# Fitting a two-helix minibinder to elongation factor P

How can a small protein grip a set of beta strands where oily side chains and tyrosine rings lie among acidic groups? It has to cover the nonpolar surface without stranding polar atoms that would otherwise face water. That was the problem at this site on elongation factor P, a bacterial translation factor, here from candidate phyla bacteria.

Target sequence: MPLSFSELKLGSILNIDGQPYQITWQNFQRTAQRKPVLQTKLRNLINGKVIEYSFKFGEKMEEADVIRRSAQFLYFDGGFAYFMDNESYETVSIPQDKISDAKDFLKDGLDCHLILFEGKPVKVELPVKVEYKIVSTAPGVKGDTATGGNKPAKIETGATVQVPLFIKEGETIRVNTQTGEYAERASS

Starting binder, 65 residues: SREEERRRIRKEIAELKSQLAKLFEEAIETKKRQGKLTKSQRKEFLKNVKKLSRKITEAQKKLAQ

Predicted starting complex, target first:
């Protein structure tokens, strides 16, 4: 189904030459005396290649025919991430290199969505904010503001997240899984 | 030995995966019989899935050491 210029946004998945491309970056460009252009970076969800493309005003684009399926993360094994389909209870696997952006934030039992193209999983969508337990971090030095007040912390998935100095080992934090950044302390 | 310990961990992972597969088969059979799991059945099922998934993850971490 064709999309108009104004319907394009970050995360839109387009069909280009029979393959699913996702807009991962965009910049609306207007120059004097010319029609606007939407500059984009597009990631091929099958092979991971990134291309640059500028959409002209009035250009029509075909939306990729994808299915979102509710799932739960199970574990990693053999270079794959394994999920349970929440409706069918069947196991679905996806190569870890296809989900390198999400992999650091997958924890056992995390609800997510699988994006399928022609019956094959090509992407994992995480909830925007997810809670993680801090498994280790250095003690904060009281009164140290020279560095902007952040320190590295390891979360339960093994990933590193920059956190405020007041965050302690054992605390639960909310992380923006889209940016990988600390969002807030989880409510007690 | 180190190789004996790794073999033991791999065997543990295989057993945990087998238990998880059995759990899924039971859920599929229950769905066939009833149309869907009740709220209580689903809650217990997901709890058990999460528990087994965590054990597999922990065993995988030991294997990587």
């Amino acid at each position: 189904m064709p999309l108009s210029f104004s319907e394009l946004k970050l995360g839109s998945i387009l069909n280009i030459d029979g393959q699913p491309y996702q807009i991962t970056w965009q910049n609306f460009q207007r120059t004097a005396q010319r029609k606007p252009v939407l500059q984009t970076k597009l990631r091929n969800l099958i092979n991971g290649k990134v291309i640059e493309y500028s959409f002209k005003f009035g250009e029509k684009m075909e939306e990729a025919d994808v299915i979102r399926r509710s799932a739960q993360f199970l574990y990693f094994d053999g270079g794959f991430a394994y999920f349970m389909d929440n409706e069918s209870y069947e196991t679905v696997s996806i190569p870890q290199d296809k989900i390198s952006d999400a992999k650091d934030f997958l924890k056992d039992g995390l609800d997510c969505h699988l994006i399928l193209f022609e019956g094959k999983p090509v992407k994992v969508e995480l909830p925007v904010k997810v809670e993680y337990k801090i498994v280790s971090t250095a003690p904060g030095v009281k009164g140290d503001t020279a560095t902007g007040g952040n320190k590295p912390a390891k979360i339960e998935t093994g990933a590193t997240v920059q956190v405020p100095l007041f965050i302690k080992e054992g605390e639960t934090i909310r992380v923006n899984t889209q940016t990988g950044e600390y969002a807030e302390r989880a409510s007690s | 030995s180190r190789e004996e310990e790794r073999r033991r961990i791999r065997k543990e992972i295989a057993e945990l995966k087998s238990q998880l597969a059995k759990l899924f088969e039971e859920a599929i059979e229950t769905k066939k019989r009833q149309g869907k799991l009740t709220k209580s059945q689903r809650k217990e099922f997901l709890k058990n899935v999460k528990k087994l998934s965590r054990k597999i993850t922990e065993a995988q971490k030991k294997l990587a050491q």

All structures and binding outcomes here are computer predictions, not measurements.

The starting binder laid both helices across the target's Leu74, Tyr75, Met84 and Tyr89, with salt bridges to Asp77 and Asp108. Each candidate was made from, and compared with, the working design, meaning the best so far. Substitutions always refer to the binder.

1. Arg42 to Phe and Ile56 to Trp were predicted to destabilize the complex severely. Arg42 had hydrogen-bonded to the target's Tyr89, and Ile56 had rested against its Tyr75. Phenylalanine cannot make that bond and tryptophan needs far more room, but the model found no reliable placement to test either explanation.

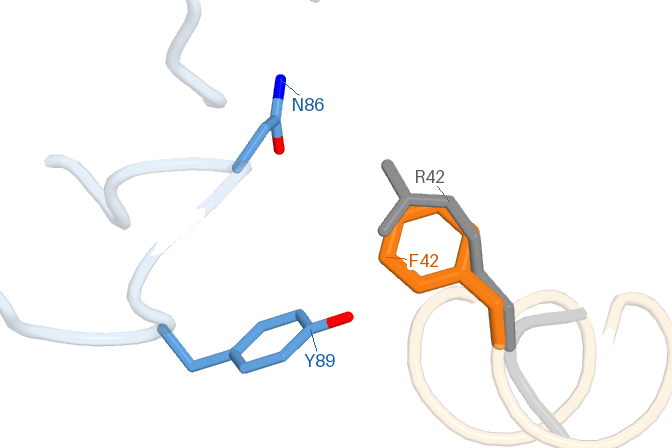
Arg42 to Phe, overlaid on the earlier pose near Asn86 and Tyr89, with the old side chain gray, the new one orange and target residues blue. Throughout, dashed lines are the polar contacts of just the one model drawn; the discussion ignores those that don't recur across predictions.

2. With Lys31 to Ile and Gln60 to Met, the candidate was much less likely to bind, by the model. Lys31 had hydrogen-bonded to the backbone of the target's Glu87, and Gln60 to its Asp77. Both replacements lack side-chain hydrogen-bond donors, which may explain why no convincing complex emerged.

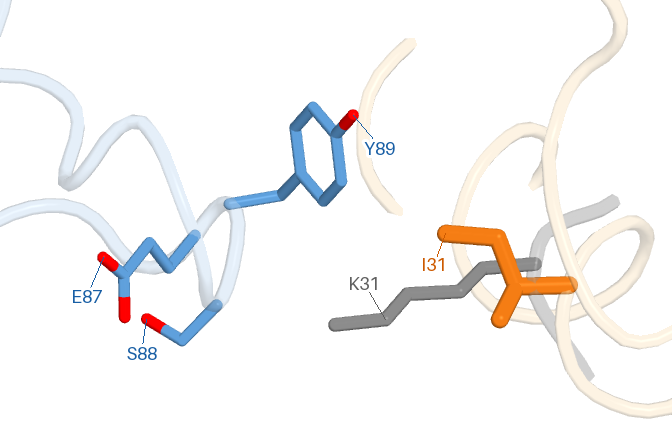
Lys31 to Ile, near the target's Glu87, Ser88 and Tyr89.

3. Lys17 to Phe, paired with Arg42 to Phe, gave a far poorer predicted binder. Rigid rings replaced the flexible side chains that had made a salt bridge to the target's Asp77 and a hydrogen bond to its Tyr89. The binder's position became uncertain.

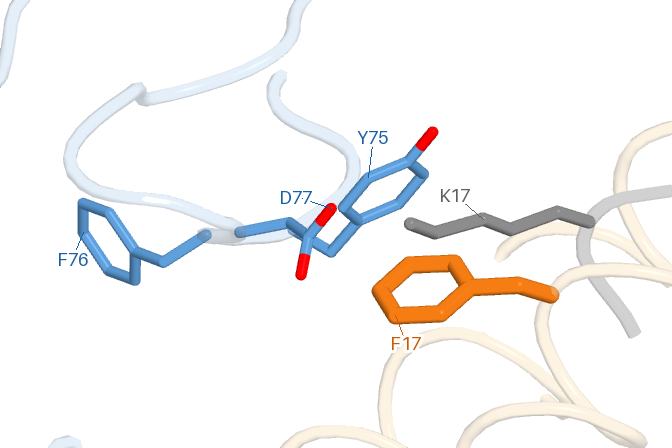
Lys17 to Phe, near the target's Tyr75, Phe76 and Asp77.

4. Ile28 to Gln and Thr57 to Phe were expected to hurt considerably. Ile28 had leaned on the target's Tyr89, while Thr57 only grazed Leu74 and Tyr75. A more polar neighbor for Tyr89 or crowding at position 57 could be responsible, though no dependable pose remained to inspect.

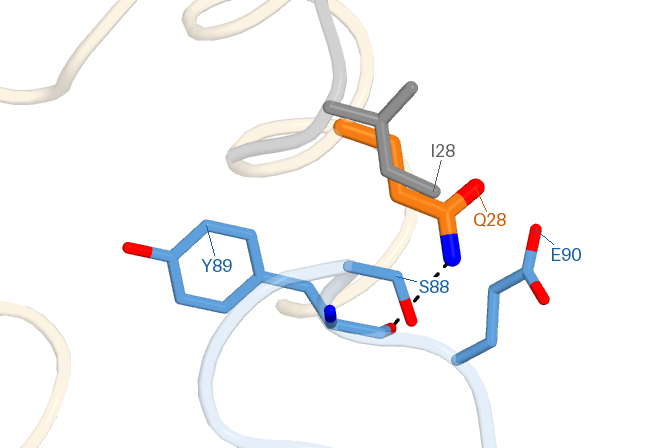
Ile28 to Gln, near the target's Ser88, Tyr89 and Glu90.

5. Phe24 to Ile and Arg42 to His were predicted to stabilize the complex. Position 24 kept the target's Met84 and traded Leu74 for Tyr89, while His42 preserved the hydrogen bond to Tyr89 and also packed against it. The binder's Leu20 picked up Leu74, though its Gln60 lost the bond to Asp77. Closer enclosure of Tyr89 plausibly helped, and both substitutions entered the working design.

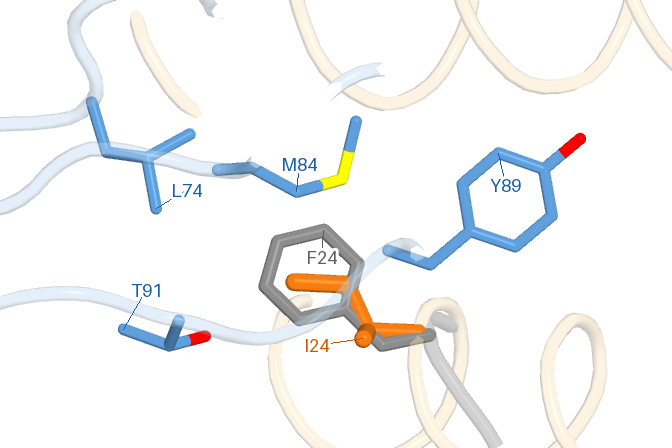
Phe24 to Ile, among the target's Leu74, Met84, Tyr89 and Thr91.

6. A far poorer predicted binder came from Arg54 to Phe and Lys61 to Phe. Phe54 still touched the target's Asp108 but could not form arginine's salt bridge. Phe61 exchanged a hydrogen bond to the backbone of the target's Glu156 for contact with Lys154. The new packing apparently did not repay the polar losses.

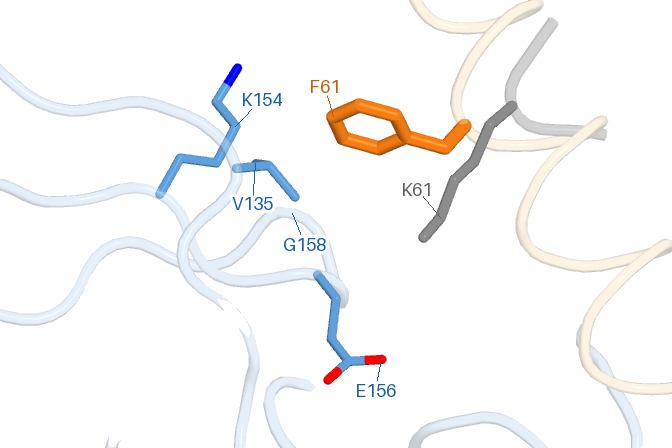
Lys61 to Phe, near the target's Val135, Lys154, Glu156 and Gly158.

7. Ser53 to Gly and Arg54 to Asn were expected to hurt greatly. In the working design, Ser53 hydrogen-bonded to the target backbone at Leu74 and Gly109, and Arg54 paired with Asp108. The binder now sat differently, with Gly53 brushing Tyr89 and Asn54 holding no consistent contact. Glycine may also have loosened the helix.

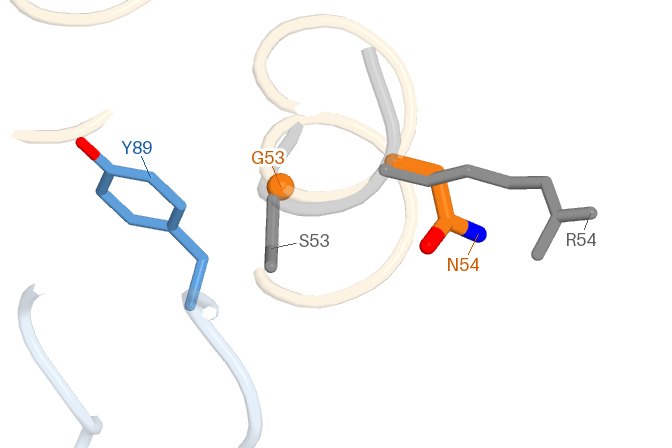
Ser53 to Gly and Arg54 to Asn with the target's Tyr89, the old binder overlaid on the new pose.

8. Leu37 to Val with Ile56 to Trp made binding much less likely, by the model. Val37, in the binder's loop, still met the target's Tyr89, and Trp56 reached Asp77 as well as Tyr75. However, the binder's Lys17 lost Tyr75 and its Ser53 lost the bond to Gly109, suggesting that the large ring disturbed its neighbors.

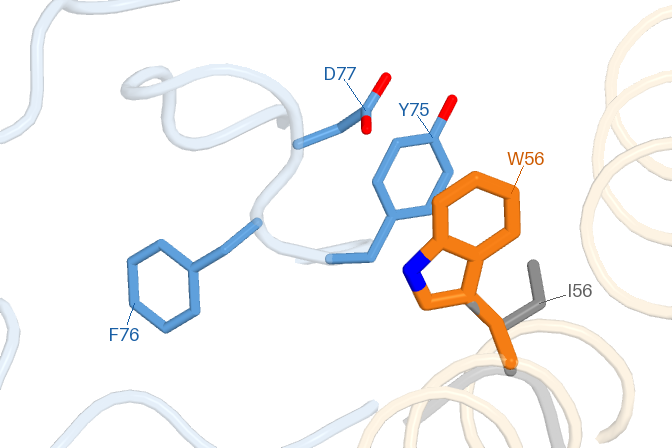
Ile56 to Trp, near the target's Tyr75, Phe76 and Asp77.

9. Ala27 to Phe and Lys50 to Leu were predicted to destabilize the complex substantially. Leu50 gave up a salt bridge to the target's Asp111 and contact with Gln72. Phe27 touched Tyr89 as alanine had, but the binder's Ile24 and Leu37 lost that ring, perhaps crowded away.

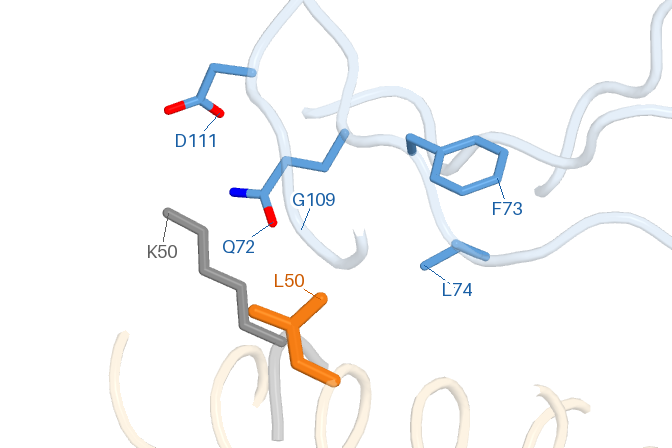
Lys50 to Leu, near the target's Gln72, Leu74, Gly109 and Asp111.

10. After Ile24 to Lys and Lys50 to Glu, the design was a much poorer predicted binder. Lys24 gained a hydrogen bond to the target's Thr91 but left Tyr89. Glu50 lost the Asp111 salt bridge and was probably repelled by the nearby acids. The binder's Leu20 also came away from Leu74 and Tyr75.

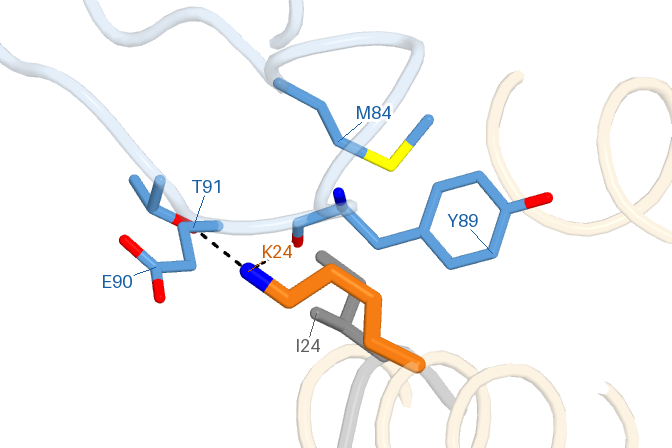
Ile24 to Lys, near the target's Met84, Tyr89, Glu90 and Thr91.

11. Lys17 to Ile and Ser53 to Thr yielded a better predicted binder, which became the working design. Ile17 stayed against the target's Tyr75 and Asp77 without the salt bridge, and Thr53 stayed on Leu74 without serine's backbone hydrogen bonds. The binder's Ile28 reached Glu90, while its Val49 and Lys50 shed contacts. Compact branched side chains may fit these strands more snugly, but the contacts alone do not explain the gain.

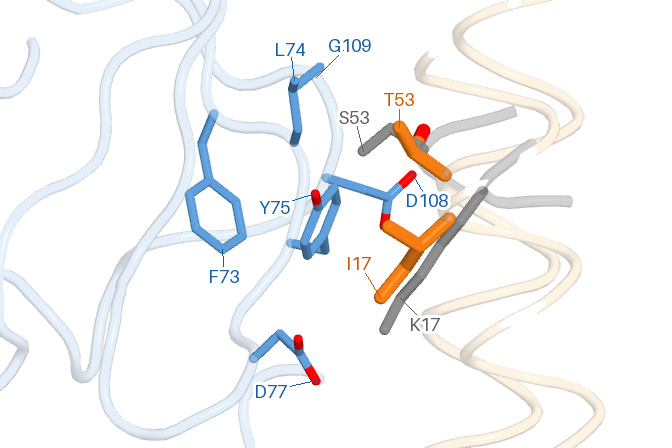
Ser53 to Thr and Lys17 to Ile, near the target's Leu74, Tyr75, Asp77 and Asp108.

12. Ile24 to His and Ala27 to Leu left the binder far less likely to bind, by the model, with no trustworthy pose. Both original residues had touched the target's Tyr89, and Ile24 also covered Met84. Added polarity at 24 or added bulk at 27 could have spoiled that fit.

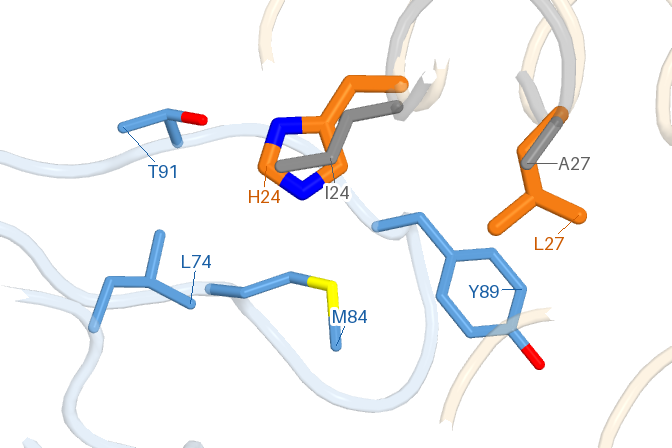
Ile24 to His and Ala27 to Leu, near the target's Leu74, Met84, Tyr89 and Thr91.

13. Leu37 to Met and Lys61 to Phe were expected to make little difference, and neither was kept. Met37 took over leucine's contact with the target's Tyr89, and position 61 only skimmed Glu156 with either side chain. The binder's Arg54 regained a salt bridge to Asp108, without evident benefit.

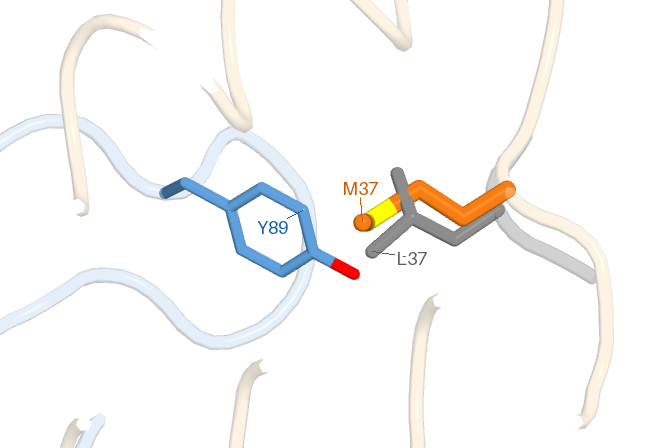
Leu37 to Met, beside the target's Tyr89.

14. Leu20 to Phe and Leu46 to Lys were expected to hurt, though less drastically than the earlier setbacks. Phe20 retained the target's Leu74 and Tyr75, while Lys46 lost leucine's faint contact with Gln72 and Met84. The binder's Gln60 recovered its bond to Asp77, so the contacts offer no clear cause.

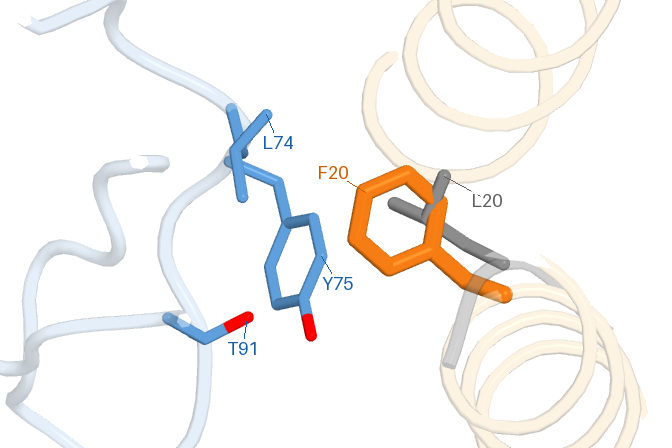
Leu20 to Phe, near the target's Leu74, Tyr75 and Thr91.

15. Leu20 to Gly and Phe45 to Leu were predicted to destabilize the complex sharply. Glycine had no side chain to cover the target's Leu74 and Tyr75. Leu45 still reached Met84 and Tyr89, but the binder's Ala27 slipped off Tyr89. Both substitutions probably thinned the nonpolar packing.

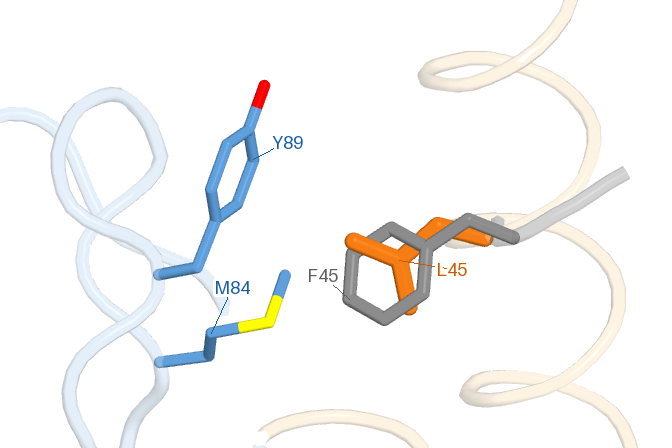
Phe45 to Leu, beside the target's Met84 and Tyr89.

16. Phe45 to Met and Ile56 to Phe made a far poorer predicted binder, which the model could not place with confidence. Phe45 had spanned the target's Met84 and Tyr89, and Ile56 had met Tyr75. Both replacements were nonpolar, so shape may have mattered more than oiliness.

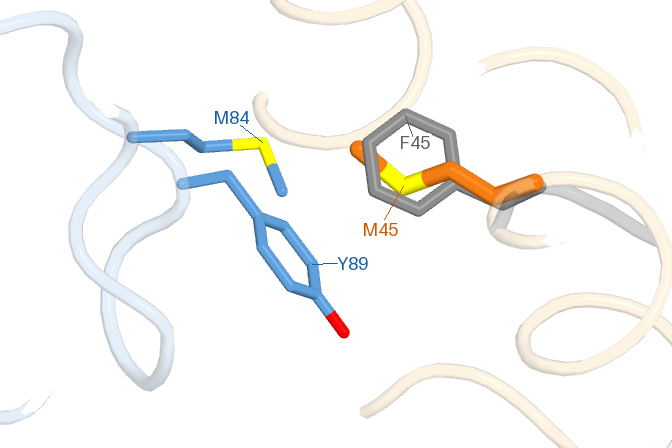
Phe45 to Met, overlaid on the earlier pose near the target's Met84 and Tyr89.

17. With Leu20 to His and Ile24 to Arg, binding was much less likely, by the model. His20 stayed on the target's Leu74 and Tyr75. Arg24 kept Met84, touched Leu74 and hydrogen-bonded to Thr91, but abandoned Tyr89. Burying polar groups against this oily surface likely cost more than the new bond returned.

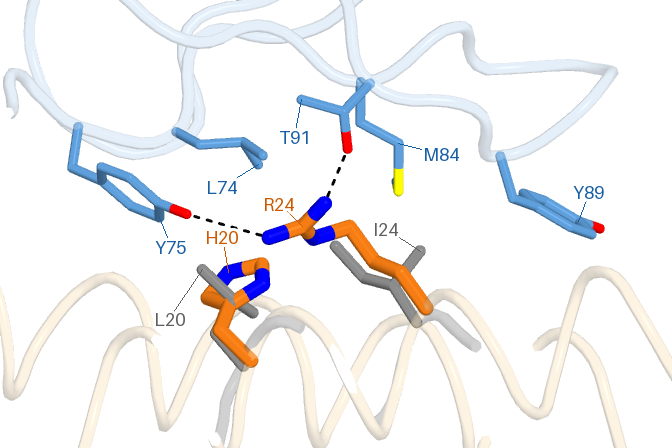
Ile24 to Arg and Leu20 to His, near the target's Leu74, Tyr75, Met84, Tyr89 and Thr91.

Candidate 11 was the best overall, combining Lys17 to Ile, Phe24 to Ile, Arg42 to His and Ser53 to Thr. It was a far better predicted binder than the start, with a confidently modelled interface.

Final sequence: SREEERRRIRKEIAELISQLAKLIEEAIETKKRQGKLTKSQHKEFLKNVKKLTRKITEAQKKLAQ

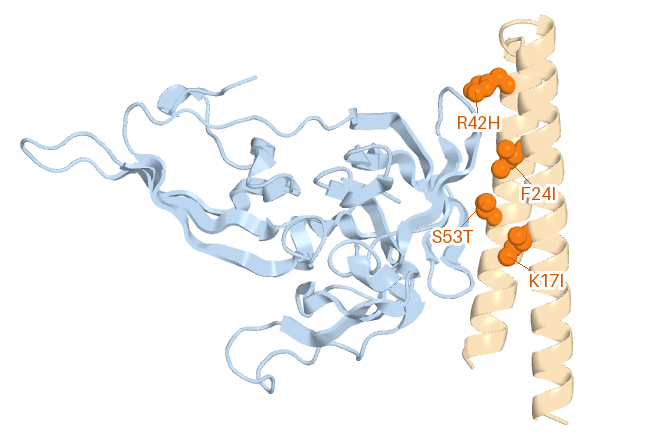
The final complex, with the target pale blue, the binder pale orange and side chains that differ from the start as orange spheres.

What does this target want? Substitutions always came in pairs, so individual preferences remain inferences. The predictions favor surrounding the target's Tyr89 with the binder's nonpolar Ile24, Ile28, Leu37 and Phe45, a small Ala27, and two hydrogen-bonding residues: His42, which bonds to the tyrosine, and Lys31, which also reaches the Glu87 backbone. Ile24 and Phe45 cover Met84 too, and methionine appeared acceptable at 37.

Over the target's Leu74 and Tyr75, the predictions favor moderately sized, branched side chains, namely the binder's Ile17, Leu20, Thr53 and Ile56, with a polar Gln60 bonding to the target's Phe76 backbone. They disfavored every pair that put a polar or charged residue at 24, added bulk at 27 or 56, placed phenylalanine at 42, replaced Leu20 or Phe45, or removed the positive charge at 50 or 54. Overall, they favor well-fitted nonpolar packing with polar partners at its edges.